Target: a bacterial nucleotidyltransferase domain-containing protein.

Target sequence: MPEIVEKIKTDLKKSLDKIYADKLKRLILFGSYARGDARSDSDMDFLVVLDIKDSELNVYDEISRMNDDVYDLVLEHEVTISVVPISEEKYQYSIMPFIVNARNEGIAA

Starting nanobody, numbered sequentially along the chain: QVQLQQSGGGLVQAGGSLRLSCAASGRTDRIRVMGWFRQAPGKEREFVGGIIFLIDPTTYADSVRGRFTISRDDAKATVYLQMNSLKPEDTAVYYCATRRSTLGFDSSGAYDIWGQGTQVTVSS

Predicted complex (target, then binder):
């Protein structure tokens, strides 16, 4: 795992811990970086698993809440970062392909 | 590279409906968000609504919430904007756009790939 990816994982985890504290259950790197087939222009995709009931989780509200902090990392490291907030329930039980892939091959931060 | 081809639009009476289409081609596997924007003459481009492709939830600007609906057809790599209960103030050129990140989903400045635009005119 390139040094920059480990730095971003660490910094993102710190930023999200400040926002969510114990509501942040998992931060999972998925996609090309997790599979080991990332290219220099590849995006970093993170699943942000939150202790919020699925029926009460508004994905866009959560993206907006973390936006500025994550974007600072994008600017600092000059890498595209994408965040996908989901409930613990959806992470554990969803059959959506990207969630299944994240459970099977994702890298915890 | 991603290309976006828009279709639909036209002239409609207030209270009417239109459906806009945005067909994506090329490297569509990297798309994370599809956004709809609109621009009236002399105004800045404004966010209308969007959809995250991975998890499929939609969001809308307050001015269109309850009247506009975003849906998609994965087989055709196409996103739709269904516009109901149209008002004269909805008159604008409508654009679809894509982004490789969920960040900045409601900011036109965050998007790099844009459709060609479709005129919607709502008469009184």
């Amino acid at each position: 795992m390139p040094e920059i990816v480990e730095k971003i994982k660490t910094d993102l985890k710190k930023s999200l811990d400040k926002i969510y504290a114990d509501k942040l259950k998992r931060l999972i790197l998925f996609g090309s970086y997790a599979r080991g087939d990332a290219r220099s222009d590849s995006d970093m995709d993170f699943l942000v698993v939150l202790d919020i009931k699925d029926s009460e989780l508004n994905v866009y509200d959560e993206i907006s809440r973390m936006n500025d902090d994550v974007y600072d990392l994008v600017l600092e490291h000059e890498v595209t970062i994408s965040v996908v907030p989901i409930s613990e329930e959806k992470y554990q039980y969803s059959i959506m392909p990207f969630i299944v892939n994240a459970r099977n091959e994702g890298i915890a931060a | 590279q991603v290309q976006l081809q828009q279709s639909g639009g036209g002239l409609v009476q207030a209270g009417g409906s239109l459906r806009l289409s945005c067909a994506a081609s090329g490297r569509t596997d990297r798309i994370r968000v599809m956004g709809w924007f609109r621009q009236a003459p002399g105004k800045e481009r404004e966010f209308v609504g969007g959809i995250i492709f991975l998890i499929d939830p939609t969001t809308y600007a307050d001015s269109v919430r309850g009247r506009f609906t975003i849906s998609r057809d994965d087989a055709k790599a196409t996103v739709y904007l269904q516009m109901n209960s149209l008002k004269p103030e909805d008159t604008a050129v409508y654009y679809c756009a894509t982004r490789r990140s969920t960040l900045g989903f409601d900011s036109s400045g965050a998007y790099d790939i844009w459709g060609q635009g479709t005129q919607v005119t709502v008469s009184s």

Nothing here was measured in a binding experiment; all structures and outcomes are computed predictions.

The first mutant carried Leu54Pro in CDR2 of the binder, and its predicted affinity fell relative to the starting design, which remained the reference. Leu54 had rested against the target's Phe30 and Phe98. Proline reached only Phe98, and the neighbouring binder residue Ile55 lost touch with target Val59. Small gains elsewhere did not compensate, which suggested that this aromatic patch needs a hydrophobic side chain with more reach than the proline ring.

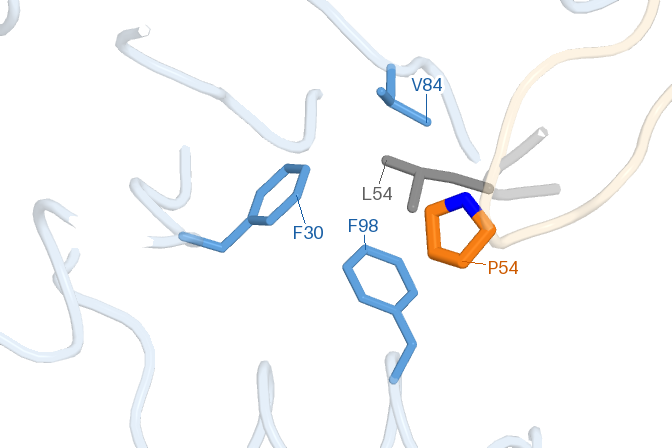
Leu54Pro beside target Phe30, Val84 and Phe98, with the old side chain in gray, the new one in orange and target residues in blue. Dashes in these pictures mark polar contacts in a single prediction; the discussion ignores those that don't recur across predictions.

With Gly50Ile in CDR2, the binder was predicted to bind much more weakly. Gly50 had only grazed Tyr60, on a target helix, whereas isoleucine pressed against it. Meanwhile Ser101, in the binder's CDR3, lost its packing with target Ser82. A branched side chain may have been too bulky for a site that had held none, so that the added contact came at the expense of the overall fit.

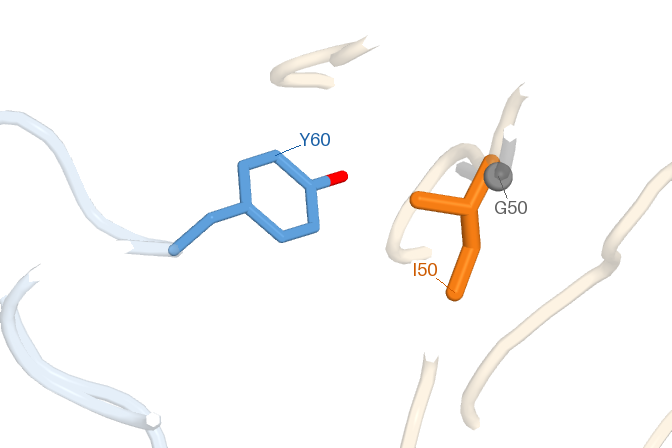
Gly50Ile shown with target Tyr60.

Thr59Asn, also in CDR2, was a predicted setback. Both threonine and asparagine lay against the target's Tyr60, so the contacts alone did not explain the result. One possibility is that threonine's methyl group suits an aromatic neighbour better than a polar amide does.

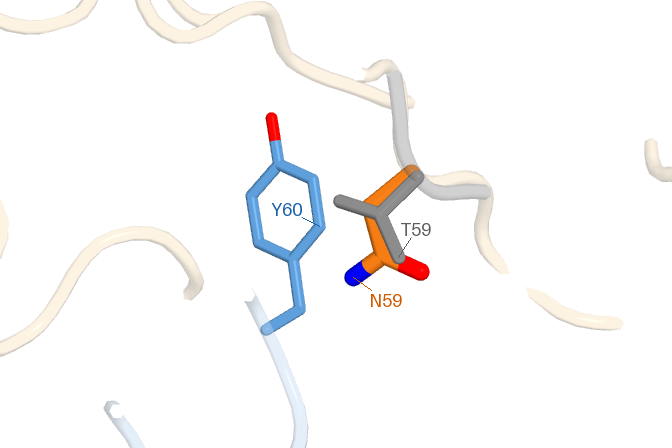
Thr59Asn shown with target Tyr60.

The CDR2 substitution Pro57Ala raised predicted affinity, and this mutant became the reference. Pro57 had leaned on the target's Val59 and Tyr60 and hydrogen-bonded to Tyr60 through its backbone. Alanine kept the bond and gave up the packing. Elsewhere, binder Arg30 settled against target Asp41, while binder Ile55 and Ser101 drew away from target Met96 and Ser82, respectively. The benefit may have come from a smaller, less constrained residue that let the loop sit more comfortably against the helix.

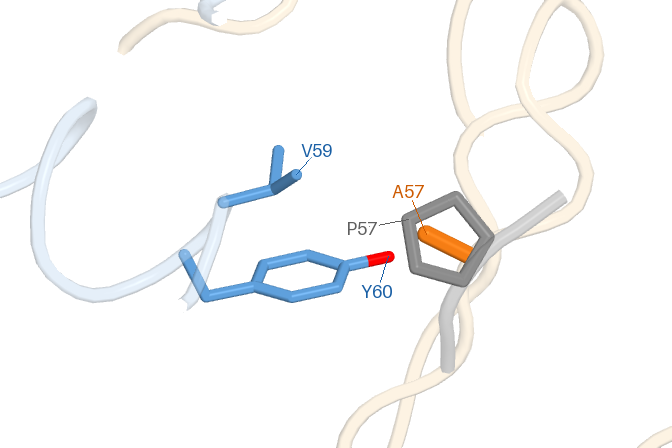
Pro57Ala shown with target Val59 and Tyr60.

With Leu54Ile in place, modelled binding was about the same, and the reference was kept. Isoleucine met the target's Phe30 and Phe98 just as leucine had. Taken with the proline result, this implied that covering both rings mattered more than where the side chain branched.

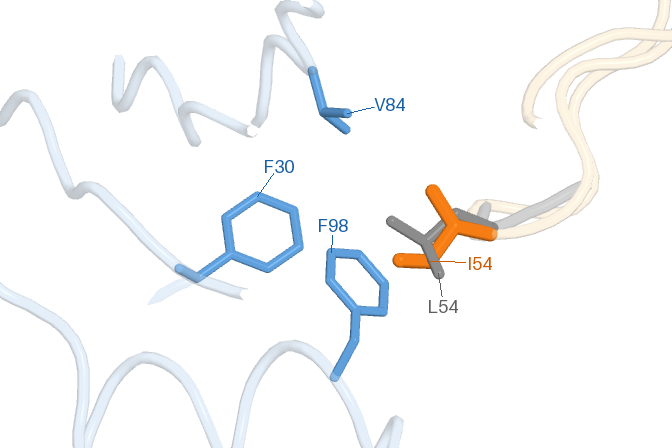
Leu54Ile shown with target Phe30, Val84 and Phe98.

The combination of Thr59Leu in CDR2 with Ser101Met and Thr102Tyr in CDR3 was a large predicted setback. In the reference, binder Thr59 lay against target Tyr60, and binder Ser101 hydrogen-bonded to the backbone of target Ile81. Binder Thr102 touched the target's Ile63 and formed hydrogen bonds with its Ser82 and Val83. The mutant could not be placed reliably on the target, so its contacts could not be interpreted. Replacing small hydroxyl-bearing residues with larger ones plausibly crowded the interface, but no single substitution could be blamed.

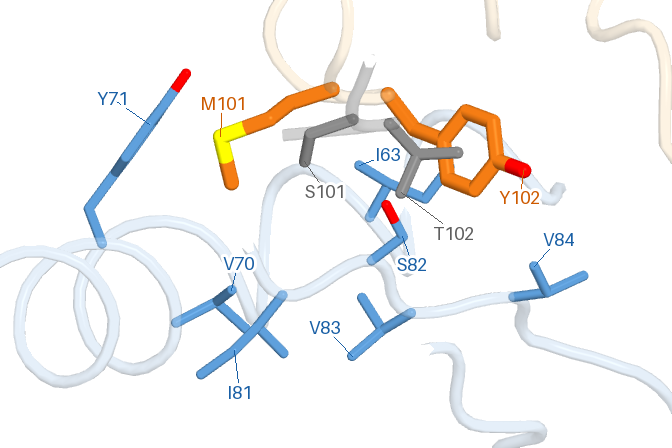
Thr102Tyr and Ser101Met shown with target Ile63, Val70, Tyr71, Ile81, Ser82, Val83 and Val84.

The Thr58Gly mutant matched the reference in predicted affinity and was not carried forward. This CDR2 position was only marginally in touch with target Tyr60, with or without a side chain. In CDR3, Thr102 lost its side-chain hydrogen bond to target Ser82, while the backbone of Arg100 gained a bond to the same residue. The Thr58 side chain appeared to contribute little.

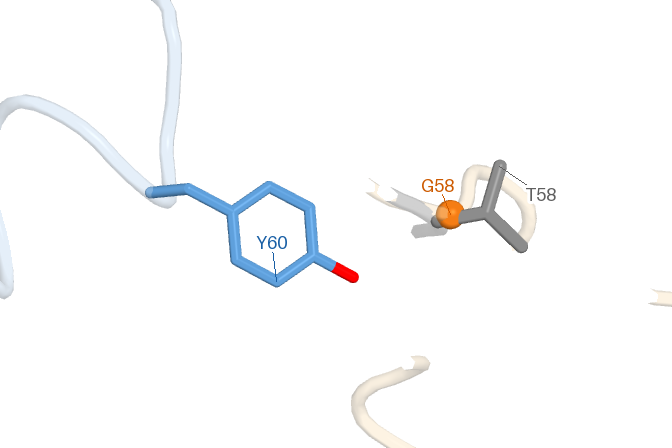
Thr58Gly shown with target Tyr60.

With Thr102Leu in CDR3, the binder was expected to bind far less well. Leucine preserved the hydrophobic contact with target Ile63 but none of threonine's hydrogen bonds to Ser82 and Val83 on the target strand, including the one made by the binder's own backbone. Binder Ser101 also lost its bond to target Ile81, and binder Ile55 parted from target Val84. A larger side chain with no hydroxyl seemed to have pushed this stretch of CDR3 off the strand.

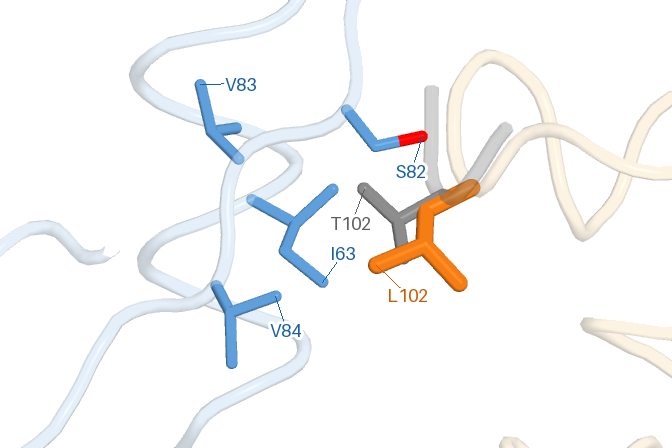
Thr102Leu shown with target Ile63, Ser82, Val83 and Val84.

Thr58Ile was essentially neutral in the prediction, leaving the reference unchanged. Isoleucine, like threonine, only brushed target Tyr60. The backbone of binder Gly50 picked up a hydrogen bond to Tyr60, and binder Ala57 reached target Val59, without evident benefit. Since glycine and isoleucine were both tolerated, position 58 looked peripheral to the interface.

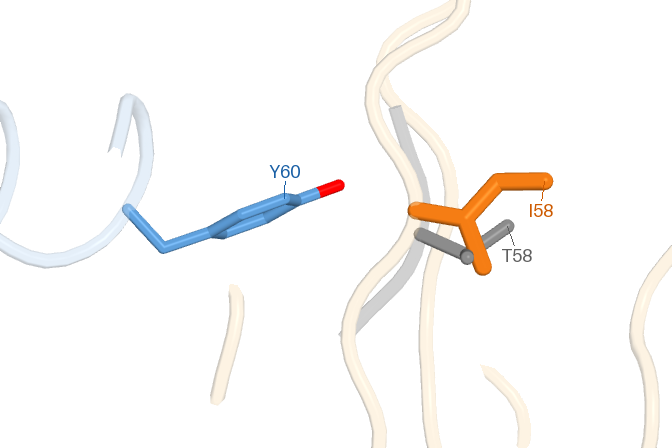
Thr58Ile shown with target Tyr60.

The Ala57Leu substitution in CDR2 sharply lowered predicted affinity. Alanine had held target Tyr60 through a backbone hydrogen bond, but with leucine no dependable binding arrangement emerged. The likely reason was a lack of room for a large side chain beside the target's Val59 and Tyr60.

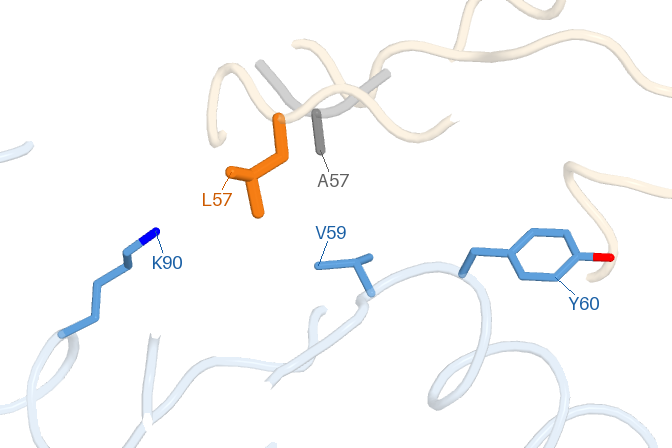
Ala57Leu shown with target Val59, Tyr60 and Lys90.

With Ala57Met, predicted binding was also much weaker. The model was again unsure where the binder sat, so the fate of the backbone bond to target Tyr60 could not be judged. Methionine is unbranched and more flexible than leucine, and its similar result pointed to size as the obstacle.

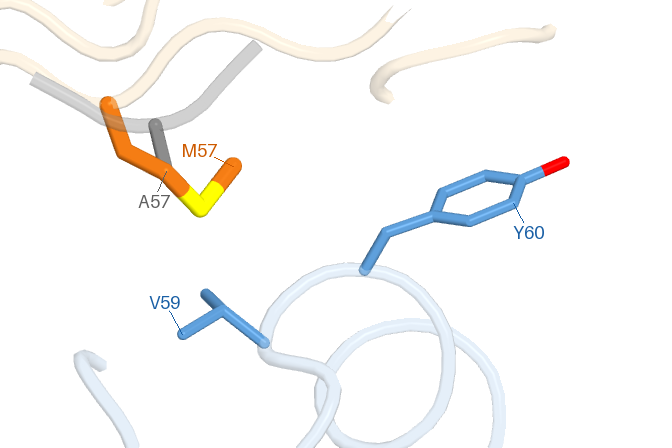
Ala57Met shown with target Val59 and Tyr60.

Ala57Ser was predicted to make little difference, and alanine was retained. Serine kept the backbone hydrogen bond to target Tyr60 and added some packing against that residue. Across the series, alanine and serine fared best, proline less well, and leucine and methionine poorly. Position 57 thus appeared to need a small residue, whether polar or not.

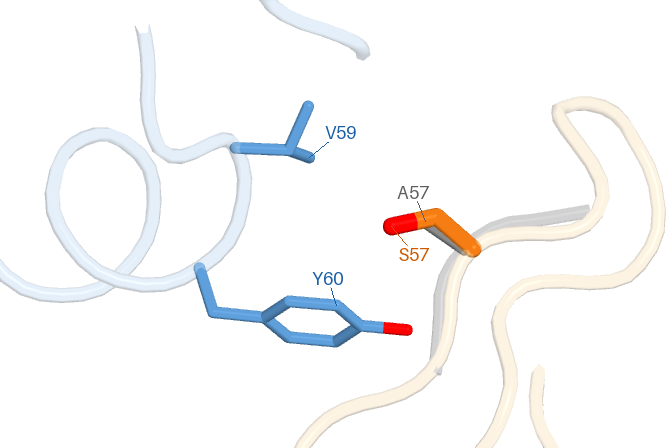
Ala57Ser shown with target Val59 and Tyr60.

The Ser101Thr mutant, altered in CDR3, was level with the reference in predicted affinity and was set aside. Threonine preserved serine's hydrogen bond to the backbone of target Ile81 and also nestled against the target's Thr80 and Ser82. There was apparently space for an extra methyl group, but the hydrogen bond shared by both residues was probably the more useful feature.

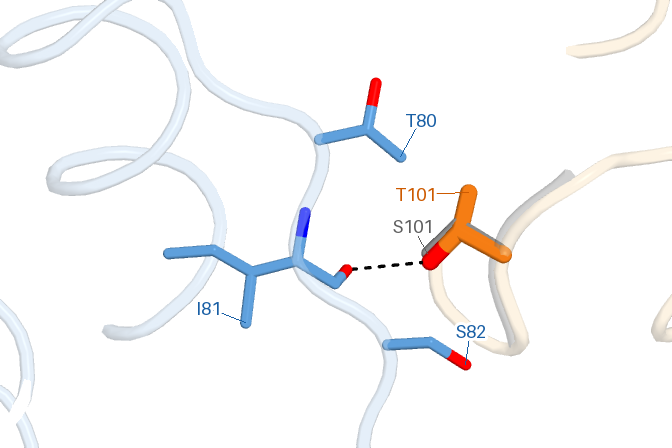
Ser101Thr shown with target Thr80, Ile81 and Ser82.

With Ile51Pro in CDR2, modelled binding was far weaker. Neither residue made more than glancing contact with target Tyr60, and the only other change was a new backbone hydrogen bond from binder Gly50 to Tyr60. The contacts did not account for the drop. Position 51 usually helps anchor CDR2 to the body of a nanobody, and proline, which lacks a backbone NH, may have disturbed that strand.

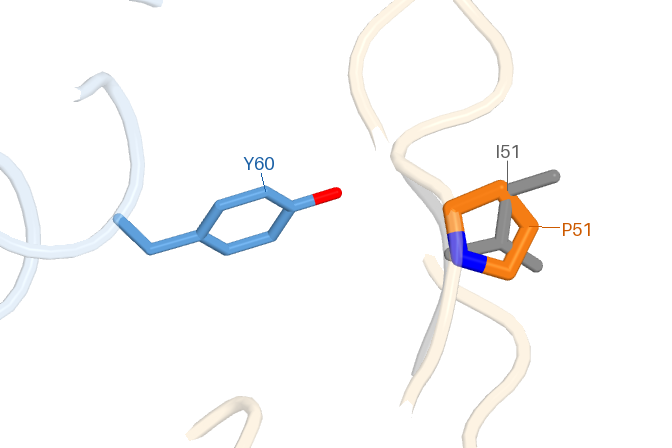
Ile51Pro shown with target Tyr60.

Phe53Pro was a predicted improvement and joined Pro57Ala in the reference. Neither phenylalanine nor proline at this CDR2 position made lasting contact with the target. Binder Ser101 regained its packing with target Ser82, and binder Arg30 lost its packing with target Asp41, an exchange that offered no clear explanation. The effect was presumably indirect, perhaps through stiffening the turn that presents the binder's Leu54 and Ile55.

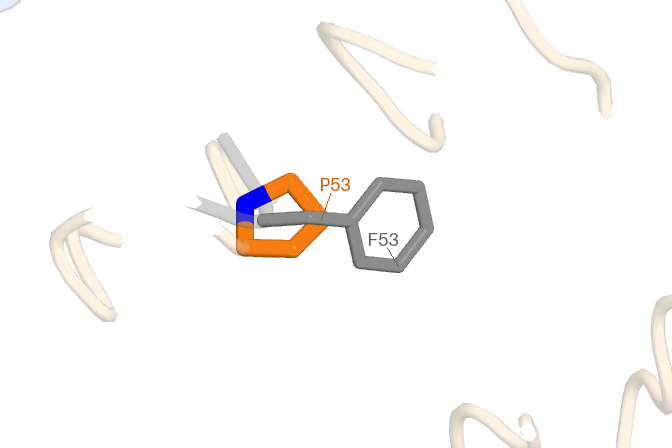
Phe53Pro, with no target residue close enough to be drawn.

A mutant combining Val33Thr in CDR1, Thr58Pro in CDR2 and Arg99Gln in CDR3 increased predicted affinity and became the reference. Positions 33 and 99 had no persistent contact with the target before or after, and position 58 stayed at the fringe of target Tyr60. The visible changes lay along CDR3. The backbone of Arg100 gained a hydrogen bond to target Ser82, and Thr102 traded its side-chain bond to Ser82 for packing against it. Thr102 also left target Ile63, and binder Ser101 lost its packing with Ser82. The loop may have been seated better, although the gain could not be assigned to any one substitution.

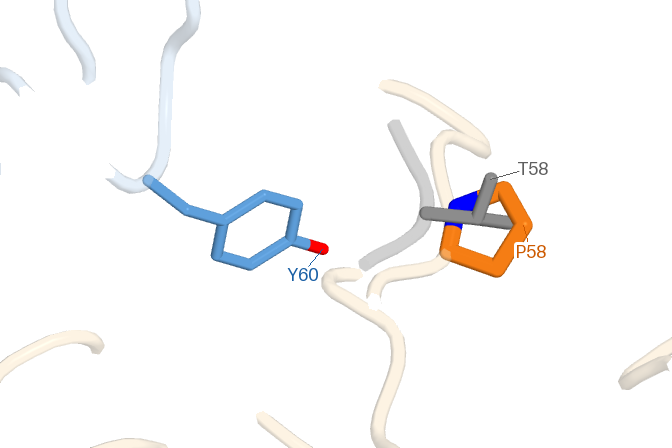
Thr58Pro shown with target Tyr60.

With Phe105Leu in CDR3, the binder was predicted to bind less well, so phenylalanine stayed. Phe105 had spanned Tyr60 and Ile63 on the target helix, whereas leucine reached only Tyr60. In CDR2, Ile52 lost both its packing and its backbone hydrogen bond with Tyr60, although Ala57 gained contact with target Val59. The broad aromatic ring seemed both to cover the helix and to support the neighbouring CDR2 contacts.

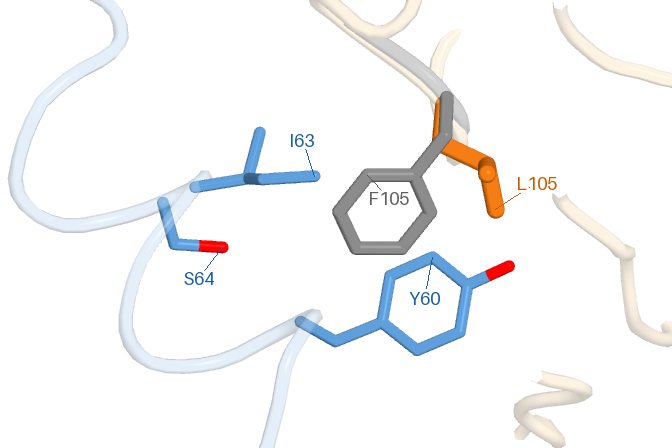
Phe105Leu shown with target Tyr60, Ile63 and Ser64.

The best design overall carried Val33Thr, Phe53Pro, Pro57Ala, Thr58Pro and Arg99Gln. It was predicted to bind far better than the starting nanobody, with a confidently modelled interface.

Final sequence: QVQLQQSGGGLVQAGGSLRLSCAASGRTDRIRTMGWFRQAPGKEREFVGGIIPLIDAPTYADSVRGRFTISRDDAKATVYLQMNSLKPEDTAVYYCATQRSTLGFDSSGAYDIWGQGTQVTVSS

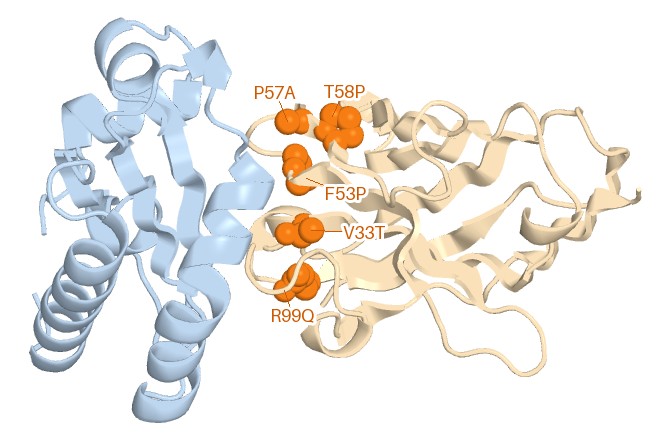
The whole final complex, with the target in pale blue, the binder in pale orange and the side chains that differ from the start as orange spheres.

Overall, the predictions favored a binder that closely surrounded the target's Tyr60. Binder Ile52, Thr59 and Phe105 lay against this residue, and the backbones of Ile52 and Ala57 hydrogen-bonded to it. The preferred side chains were an aromatic ring at 105 that also reached target Ile63, threonine over asparagine at 59, alanine or serine at 57, and glycine over isoleucine at 50. Nearby, leucine or isoleucine at 54 covered the target's Phe30 and Phe98.

Along the target strand from Ile81 to Val83, the predictions favored small hydroxyl-bearing residues able to hydrogen-bond to the backbone: serine or threonine at binder position 101 and threonine at 102. The binder's Arg30, Arg32 and Arg100 formed salt bridges with the target's acidic patch of Asp41, Asp43 and Asp45. Binder Leu103 rested on target Val70 and Tyr71, and the backbone of binder Gly104 bonded to target Asn67. The arginines, Leu103 and Gly104 were never varied, so their importance was inferred from contacts alone.

The changes to avoid were added bulk at binder positions 50, 57 and 102, proline at 51 or 54, and loss of the ring at 105. The predicted gains came from a smaller residue at 57 and from positions with little or no target contact, which suggested that loop shape counted for more here than additional packing.